Side-chain swaps in a nanobody against a Lacticaseibacillus epimerase

The target is a nucleoside-diphosphate-sugar epimerase from Lacticaseibacillus.

Target sequence: MKILVIGASGRVGQDLVQDLQAQGDYVVAASRHPQNLGDESLIIDLHAEVPALTTKLRGFDAVYFTAGSRGKDTIGTDLDGAIKTMQAAEAAGVHRYIMLSAAFALDRSKWNAPGIQSIKDYYIAKHYADVYLTQNTKLAYTILQPGTLVEAAATGTTTFAPEAGKNAIADVADVLAKLAHAGNTVGKVIIMHDGKTPIADAVAQV

Starting nanobody, numbered sequentially along the chain like the target: QVQLVESGGGLVQAEGSLRLSCLVSGDIFAKAVLGWYRQAPGKQREFVARITKDGSILYADSVRGRFTISKDNSKKTLYLQMGSLQPEDTAVYYCRLITKKSYWGQGTQVTVSS

All structures and binding effects here are predictions drawn from computer-built interfaces, and none has been measured.

The first mutant, D54E, outperforms the starting design in silico. Position 54 lies in the binder's CDR2, and neither aspartate nor the longer glutamate keeps a steady contact with the target. The differences appear in CDR3. Binder R96 trades a hydrogen bond to the backbone of target G38 for one to target Q21, and binder I98 settles against target A22. Binder K100 gives up a backbone hydrogen bond to target Q18 and gains a salt bridge with target D174. These contacts may account for the gain, though it is unclear how the swap brings them about. The D54E design becomes the current lead.

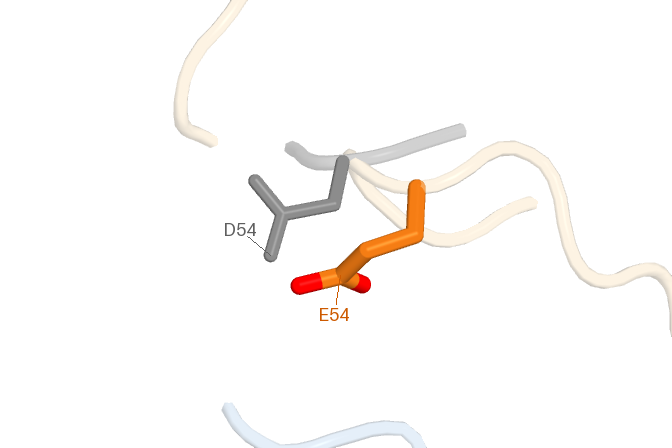
D54E, with no target residue near enough to draw; close-ups show the old side chain in gray, the new one in orange and any target residues in blue. Throughout, dashed lines are the polar contacts of just the one model drawn; the description keeps to bonds found in a majority of the models.

R96A, in CDR3, underperforms the current lead in silico. The arginine hydrogen-bonds to Q21 on a target helix, whereas alanine has neither the reach nor a polar group and makes no lasting contact. Binder T99 and S102 also lose their hydrogen bonds to target Q18, which suggests that R96 helps hold the rest of the loop against the helix.

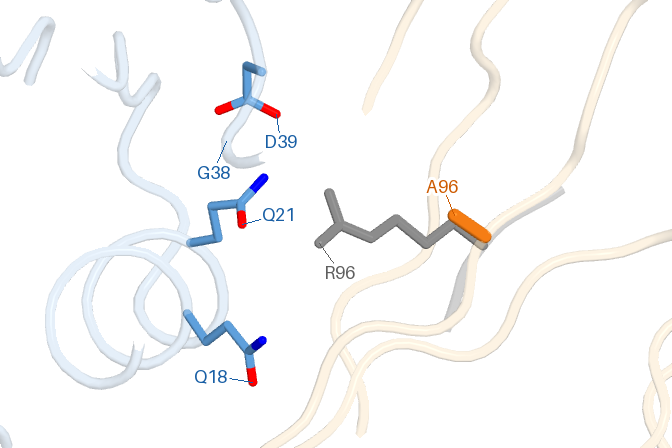
R96A, shown with target Q18, Q21, G38 and D39.

With K100D, also in CDR3, the mutant underperforms by a wide margin in silico. The lysine forms salt bridges with target D19 and D174, and once it is replaced the binder has no reliable modelled placement. The likely cause is charge reversal: aspartate removes the attraction and brings a negative charge to an already acidic patch.

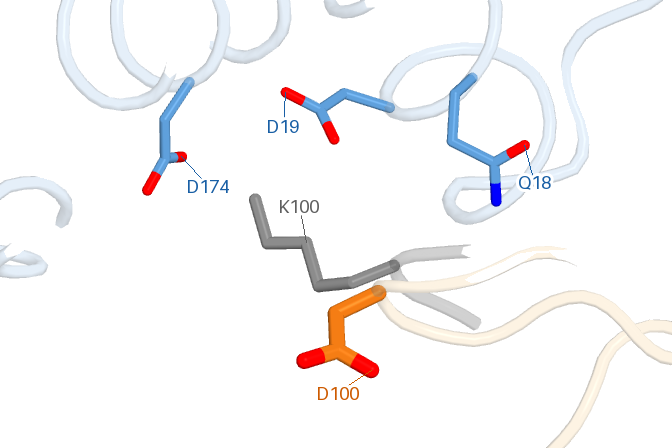
K100D, shown with target Q18, D19 and D174.

The CDR1 swap K31E outperforms the current lead in silico. Neither the lysine nor the glutamate touches the target consistently, so the contacts leave this gain unexplained. An effect on loop shape or long-range electrostatics is possible but unproven. The current lead now carries K31E + D54E.

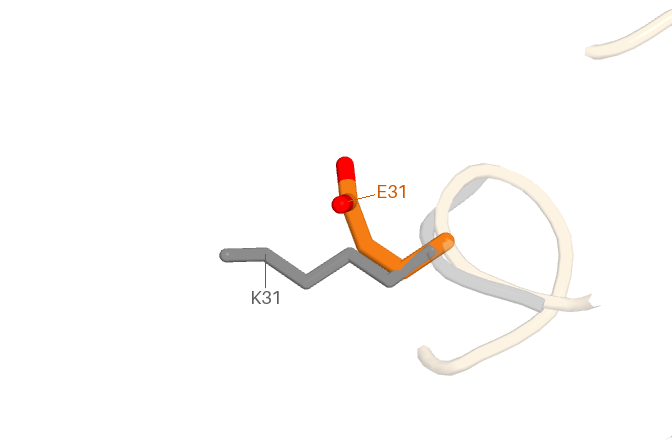
K31E, with no target residue close enough to appear.

T52D underperforms heavily in silico. This CDR2 threonine only grazes G24 in a target loop, yet with aspartate the complex has no dependable predicted arrangement. A carboxylate is costly to shield from water, and it may find no compensating partner beside a glycine. A residue that makes little contact can still be sensitive to substitution.

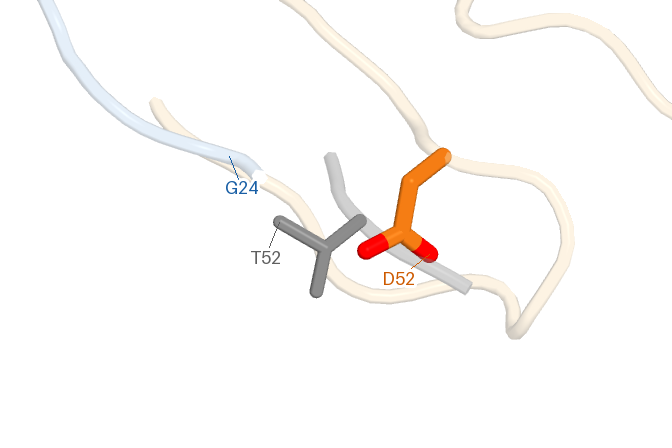
T52D, shown with target G24.

In silico, R50N falls far below the current lead. The CDR2 arginine lies against target G24 and hydrogen-bonds to its backbone. Asparagine can also donate hydrogen bonds, but it is much shorter and uncharged, and no trustworthy binding geometry emerges for the mutant. The position probably depends on arginine's reach, its positive charge near target D25 and D39, or both.

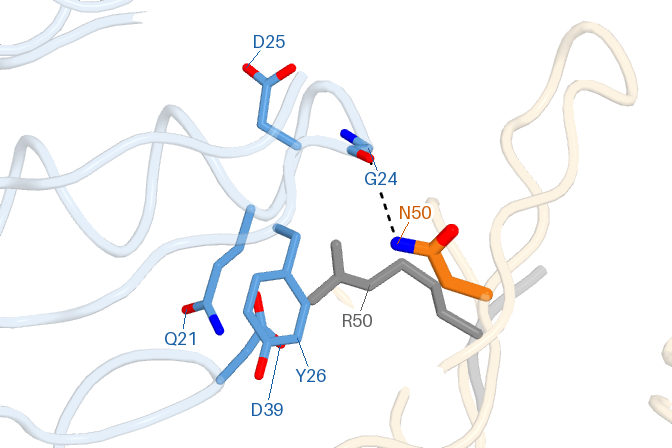
R50N, shown with target Q21, G24, D25, Y26 and D39.

R96I greatly underperforms the current lead in silico. Isoleucine cannot reproduce the arginine's hydrogen bond to target Q21, and the binder's position becomes uncertain. The drop is larger than with alanine, so hydrophobic bulk appears to be no remedy. A branched, nonpolar side chain may be harder to accommodate in these polar surroundings than a small one.

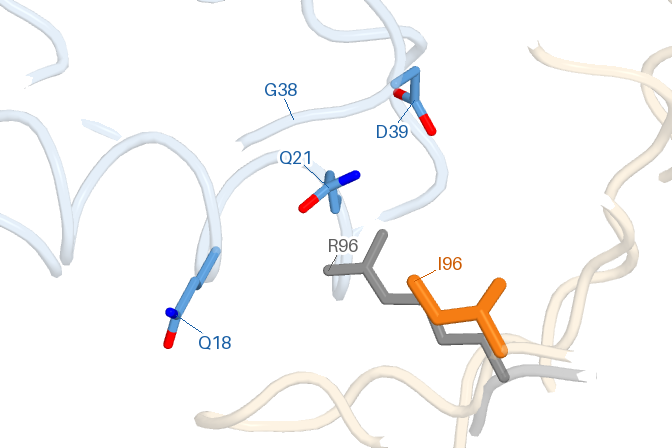
R96I, shown with target Q18, Q21, G38 and D39.

For T99V in CDR3, the result is again severe underperformance in silico. The threonine hydrogen-bonds to target Q18 through its backbone, which valine could in principle do too, but the mutant cannot be placed on the target with confidence. The two residues are nearly the same shape, with a methyl in valine where threonine has a hydroxyl. That hydroxyl may support the loop conformation that presents the backbone to the target.

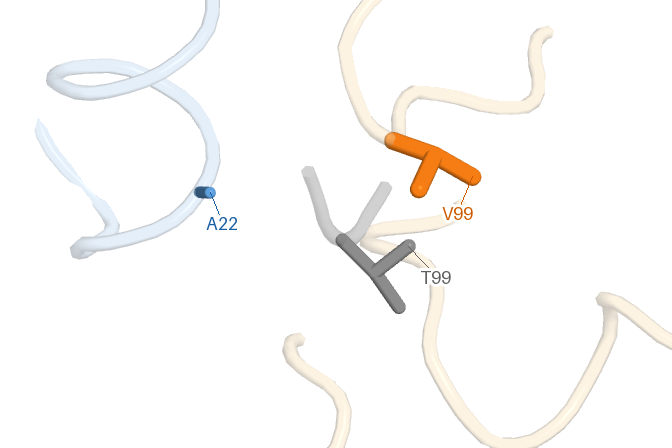
T99V, shown with target A22.

R50G also underperforms sharply in silico. Glycine removes the whole side chain that rests on target G24 and bonds to its backbone, and the prediction settles on no clear complex. Added backbone flexibility may contribute, but the similar result with asparagine points to the missing arginine as the common cause.

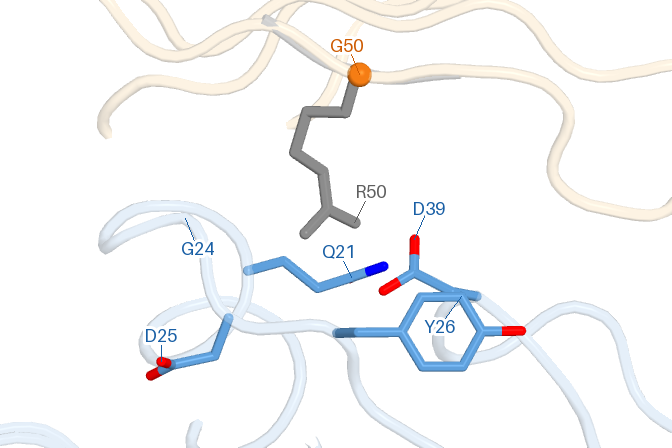
R50G, with the mutant laid onto the earlier design's pose and shown with target Q21, G24, D25, Y26 and D39.

R96K underperforms the current lead by a large amount in silico. Lysine keeps the positive charge but only brushes target Q21, where arginine forms a hydrogen bond. Elsewhere, binder framework residue R45 loses its hydrogen bond to the backbone of target N36, and binder K100 no longer rests against target D19. Charge alone is evidently insufficient. Taken together, the alanine, isoleucine and lysine results suggest a need for arginine's length and its flat guanidinium group, though the contacts do not show why alanine costs least.

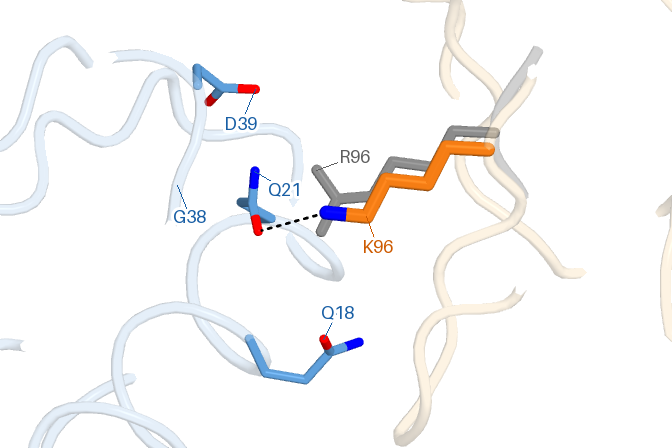
R96K, shown with target Q18, Q21, G38 and D39.

The mutant V33Y, in CDR1, strongly underperforms in silico. Valine sits against target A22. Tyrosine keeps that contact, extends to target Q21 and hydrogen-bonds to target D39, but CDR3 changes at the same time. Binder T99 loses its backbone hydrogen bond to target Q18, binder S102 now bonds to Q18 through its backbone instead of its side chain, and binder K100 loses its close fit against target D19. The large ring probably crowds the site and displaces the neighboring loop. Extra contacts at one residue need not improve the interface as a whole.

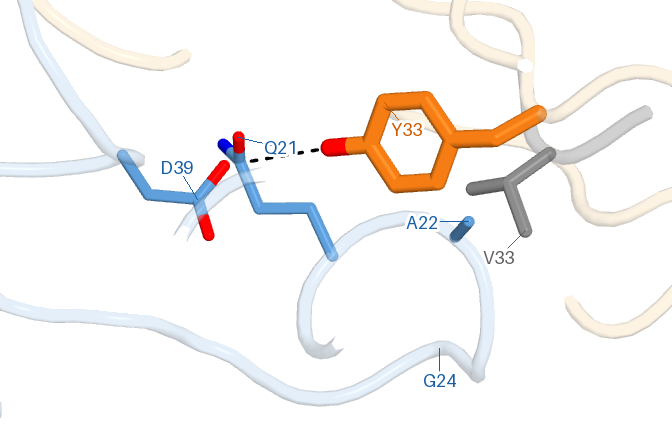
V33Y, shown with target Q21, A22, G24 and D39.

R50Y leaves the binder underperforming drastically in silico. Tyrosine offers bulk and a hydroxyl donor in place of the arginine that engages target G24, yet it yields no convincing docked structure. Replacements that are tiny, polar or aromatic all fare poorly here. What they all lack is a long, flexible side chain with a positive tip, which is plausibly what this acidic stretch of the target favors.

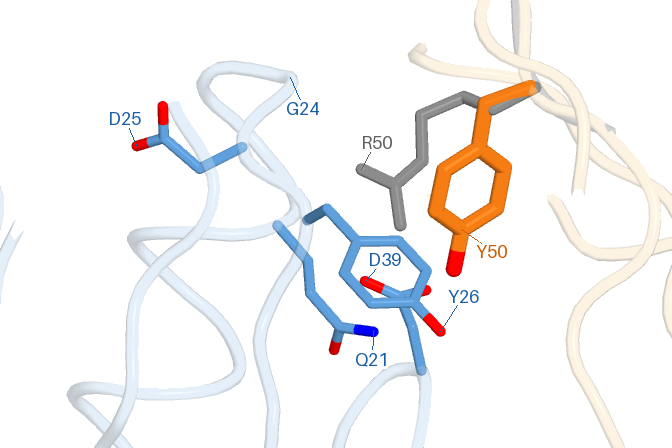
R50Y, with the mutant overlaid on the earlier design's pose and shown with target Q21, G24, D25, Y26 and D39.

With K101M in CDR3, the design substantially underperforms in silico. The lysine has only a marginal contact with target Q18, while methionine forms a backbone hydrogen bond to it. Next door, however, binder K100 loses its packing against target D19. The new bond apparently does not compensate for that change or for removing a positive charge near the acidic patch, although the contacts only partly explain so large a drop.

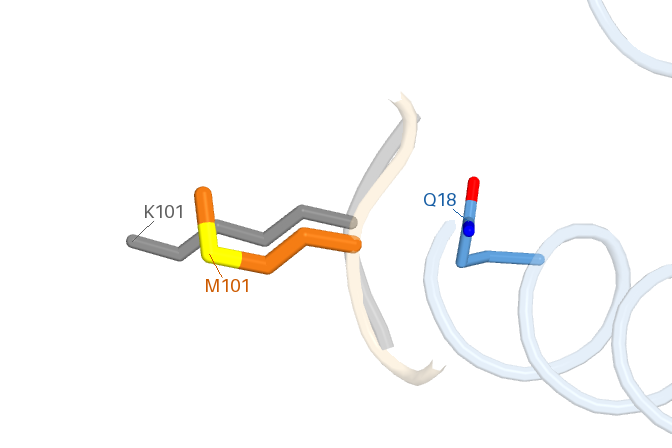
K101M, shown with target Q18.

L58D, in CDR2, underperforms the current lead in silico. Leucine lies against the ring of Y26 on a target strand, a natural pairing of nonpolar surfaces. Aspartate gives this up and makes only faint contact with target G24. The hydrogen bonds from binder R45 and R50 to the backbones of target N36 and G24, respectively, also disappear, as does the packing of binder K100 against target D19. The leucine therefore seems to steady the binder well beyond its own site.

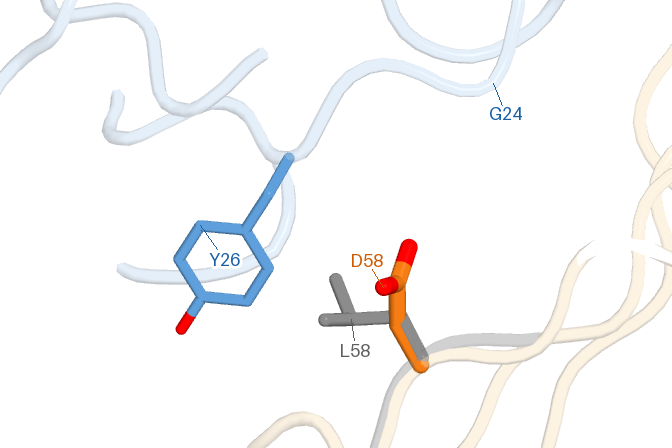
L58D, shown with target G24 and Y26.

Placing glutamine at position 99, T99Q, gives a mutant that underperforms in silico. The threonine's backbone hydrogen bond to target Q18 is gone, the glutamine finds no stable partner, and the binder shifts on the target. Binder Y37 now bonds to the backbone of target D39 instead of its side chain, and binder R50 gains packing against target Q21 and a hydrogen bond to its backbone. Meanwhile binder V33 leaves target A22, and binder R45 loses its bond to target N36. Valine preserves threonine's shape and glutamine its polarity, but the loop appears to need both.

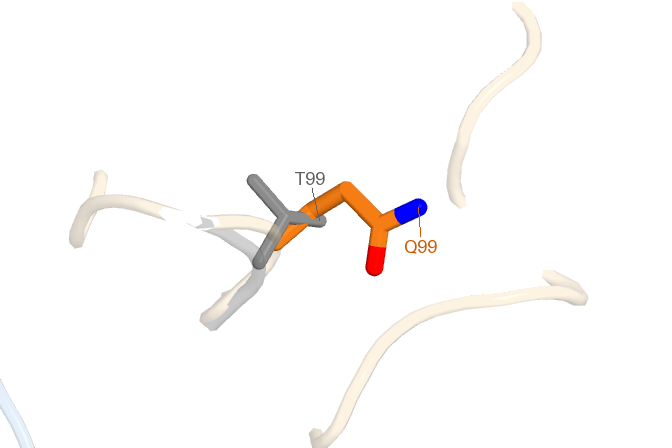
T99Q, with the old binder laid onto the new pose and no target residue within drawing range.

L58A markedly underperforms the current lead in silico. Alanine is nonpolar but too short to keep the leucine's contact with target Y26. Binder R45 loses its hydrogen bond to the backbone of target N36, and binder T99 and S102 lose theirs to target Q18. Alanine fares worse than the charged aspartate, which suggests that filling the space matters here as well as being hydrophobic.

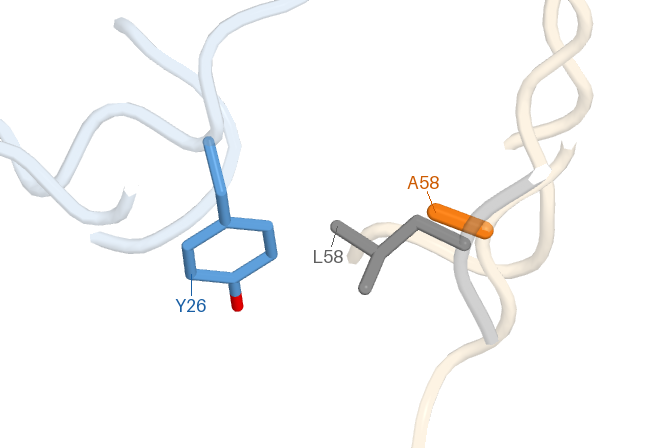
L58A, shown with target Y26.

The CDR3 swap S102L underperforms to a large degree in silico. The serine hydroxyl hydrogen-bonds to target Q18, and with leucine the modelled binding mode becomes unreliable. Leucine both removes the hydroxyl and adds bulk beside the helix, and this mutant cannot separate the two effects.

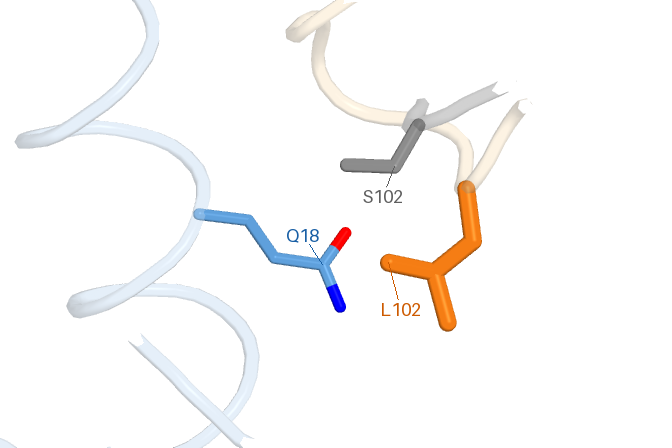
S102L, shown with target Q18.

V33A outperforms the current lead in silico. Alanine keeps the valine's contact with target A22 while taking up less room. Binder R50 moves its backbone-directed hydrogen bond from target G24 to target Q21 and also nestles against Q21, and binder S102 adds a backbone hydrogen bond to target Q18. Binder I98 loses its contacts with target Q21 and A22. Read alongside the tyrosine result, this suggests a tight site where a smaller side chain lets the polar neighbors seat more favorably. The swap is carried forward.

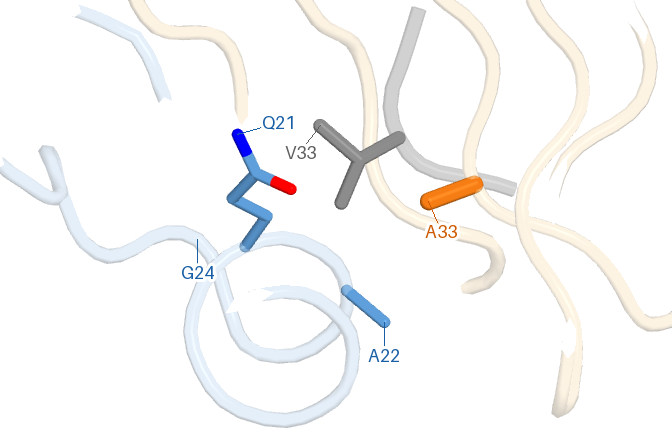
V33A, shown with target Q21, A22 and G24.

The best design overall is K31E + V33A + D54E. It far outperforms the starting nanobody in silico, and its interface is predicted with confidence.

Final sequence: QVQLVESGGGLVQAEGSLRLSCLVSGDIFAEAALGWYRQAPGKQREFVARITKEGSILYADSVRGRFTISKDNSKKTLYLQMGSLQPEDTAVYYCRLITKKSYWGQGTQVTVSS

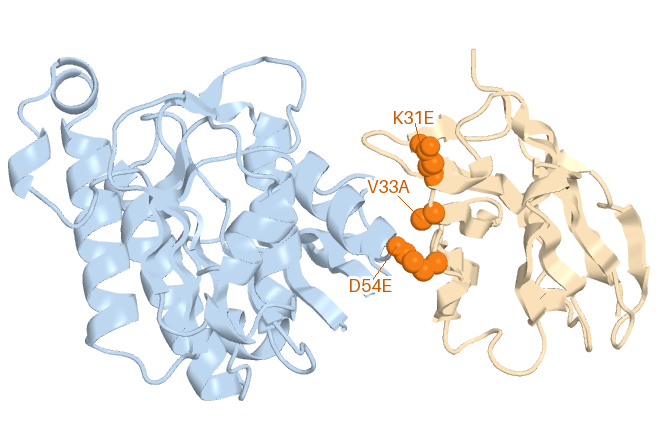
The whole final complex, with the target in pale blue, the binder in pale orange and the side chains that differ from the start as orange spheres.

Against this target, the predictions favor a binder with positive side chains placed precisely on an acidic, polar surface. Binder R50 forms a salt bridge with target D39 and hydrogen-bonds to the backbones of target Q21 and D25. Binder R96 bonds to target Q21, and binder K100 pairs with target D19 and D174. Arginine is preferred at 50 and 96, where even lysine is a poor substitute at the latter, and lysine is preferred at 100 and 101. Near target Q18, the predictions favor small hydroxyl-bearing residues, threonine at 99 and serine at 102.

The nonpolar contacts call for the right size: a small alanine at binder position 33 against target A22, and a full leucine at 58 against target Y26. The binder's framework completes the interface, with Y37 hydrogen-bonded to target D39, F47 against target Y26 and D39, and R45 against target N36, though none of these is tested by a swap. Glutamate is favored at binder positions 31 and 54, outside the contact surface, for reasons that remain unclear. The predictions argue against aspartate at 52, 58 or 100, a bulky ring at 33, a trimmed side chain at 58, and nonpolar replacements for the polar residues of CDR3.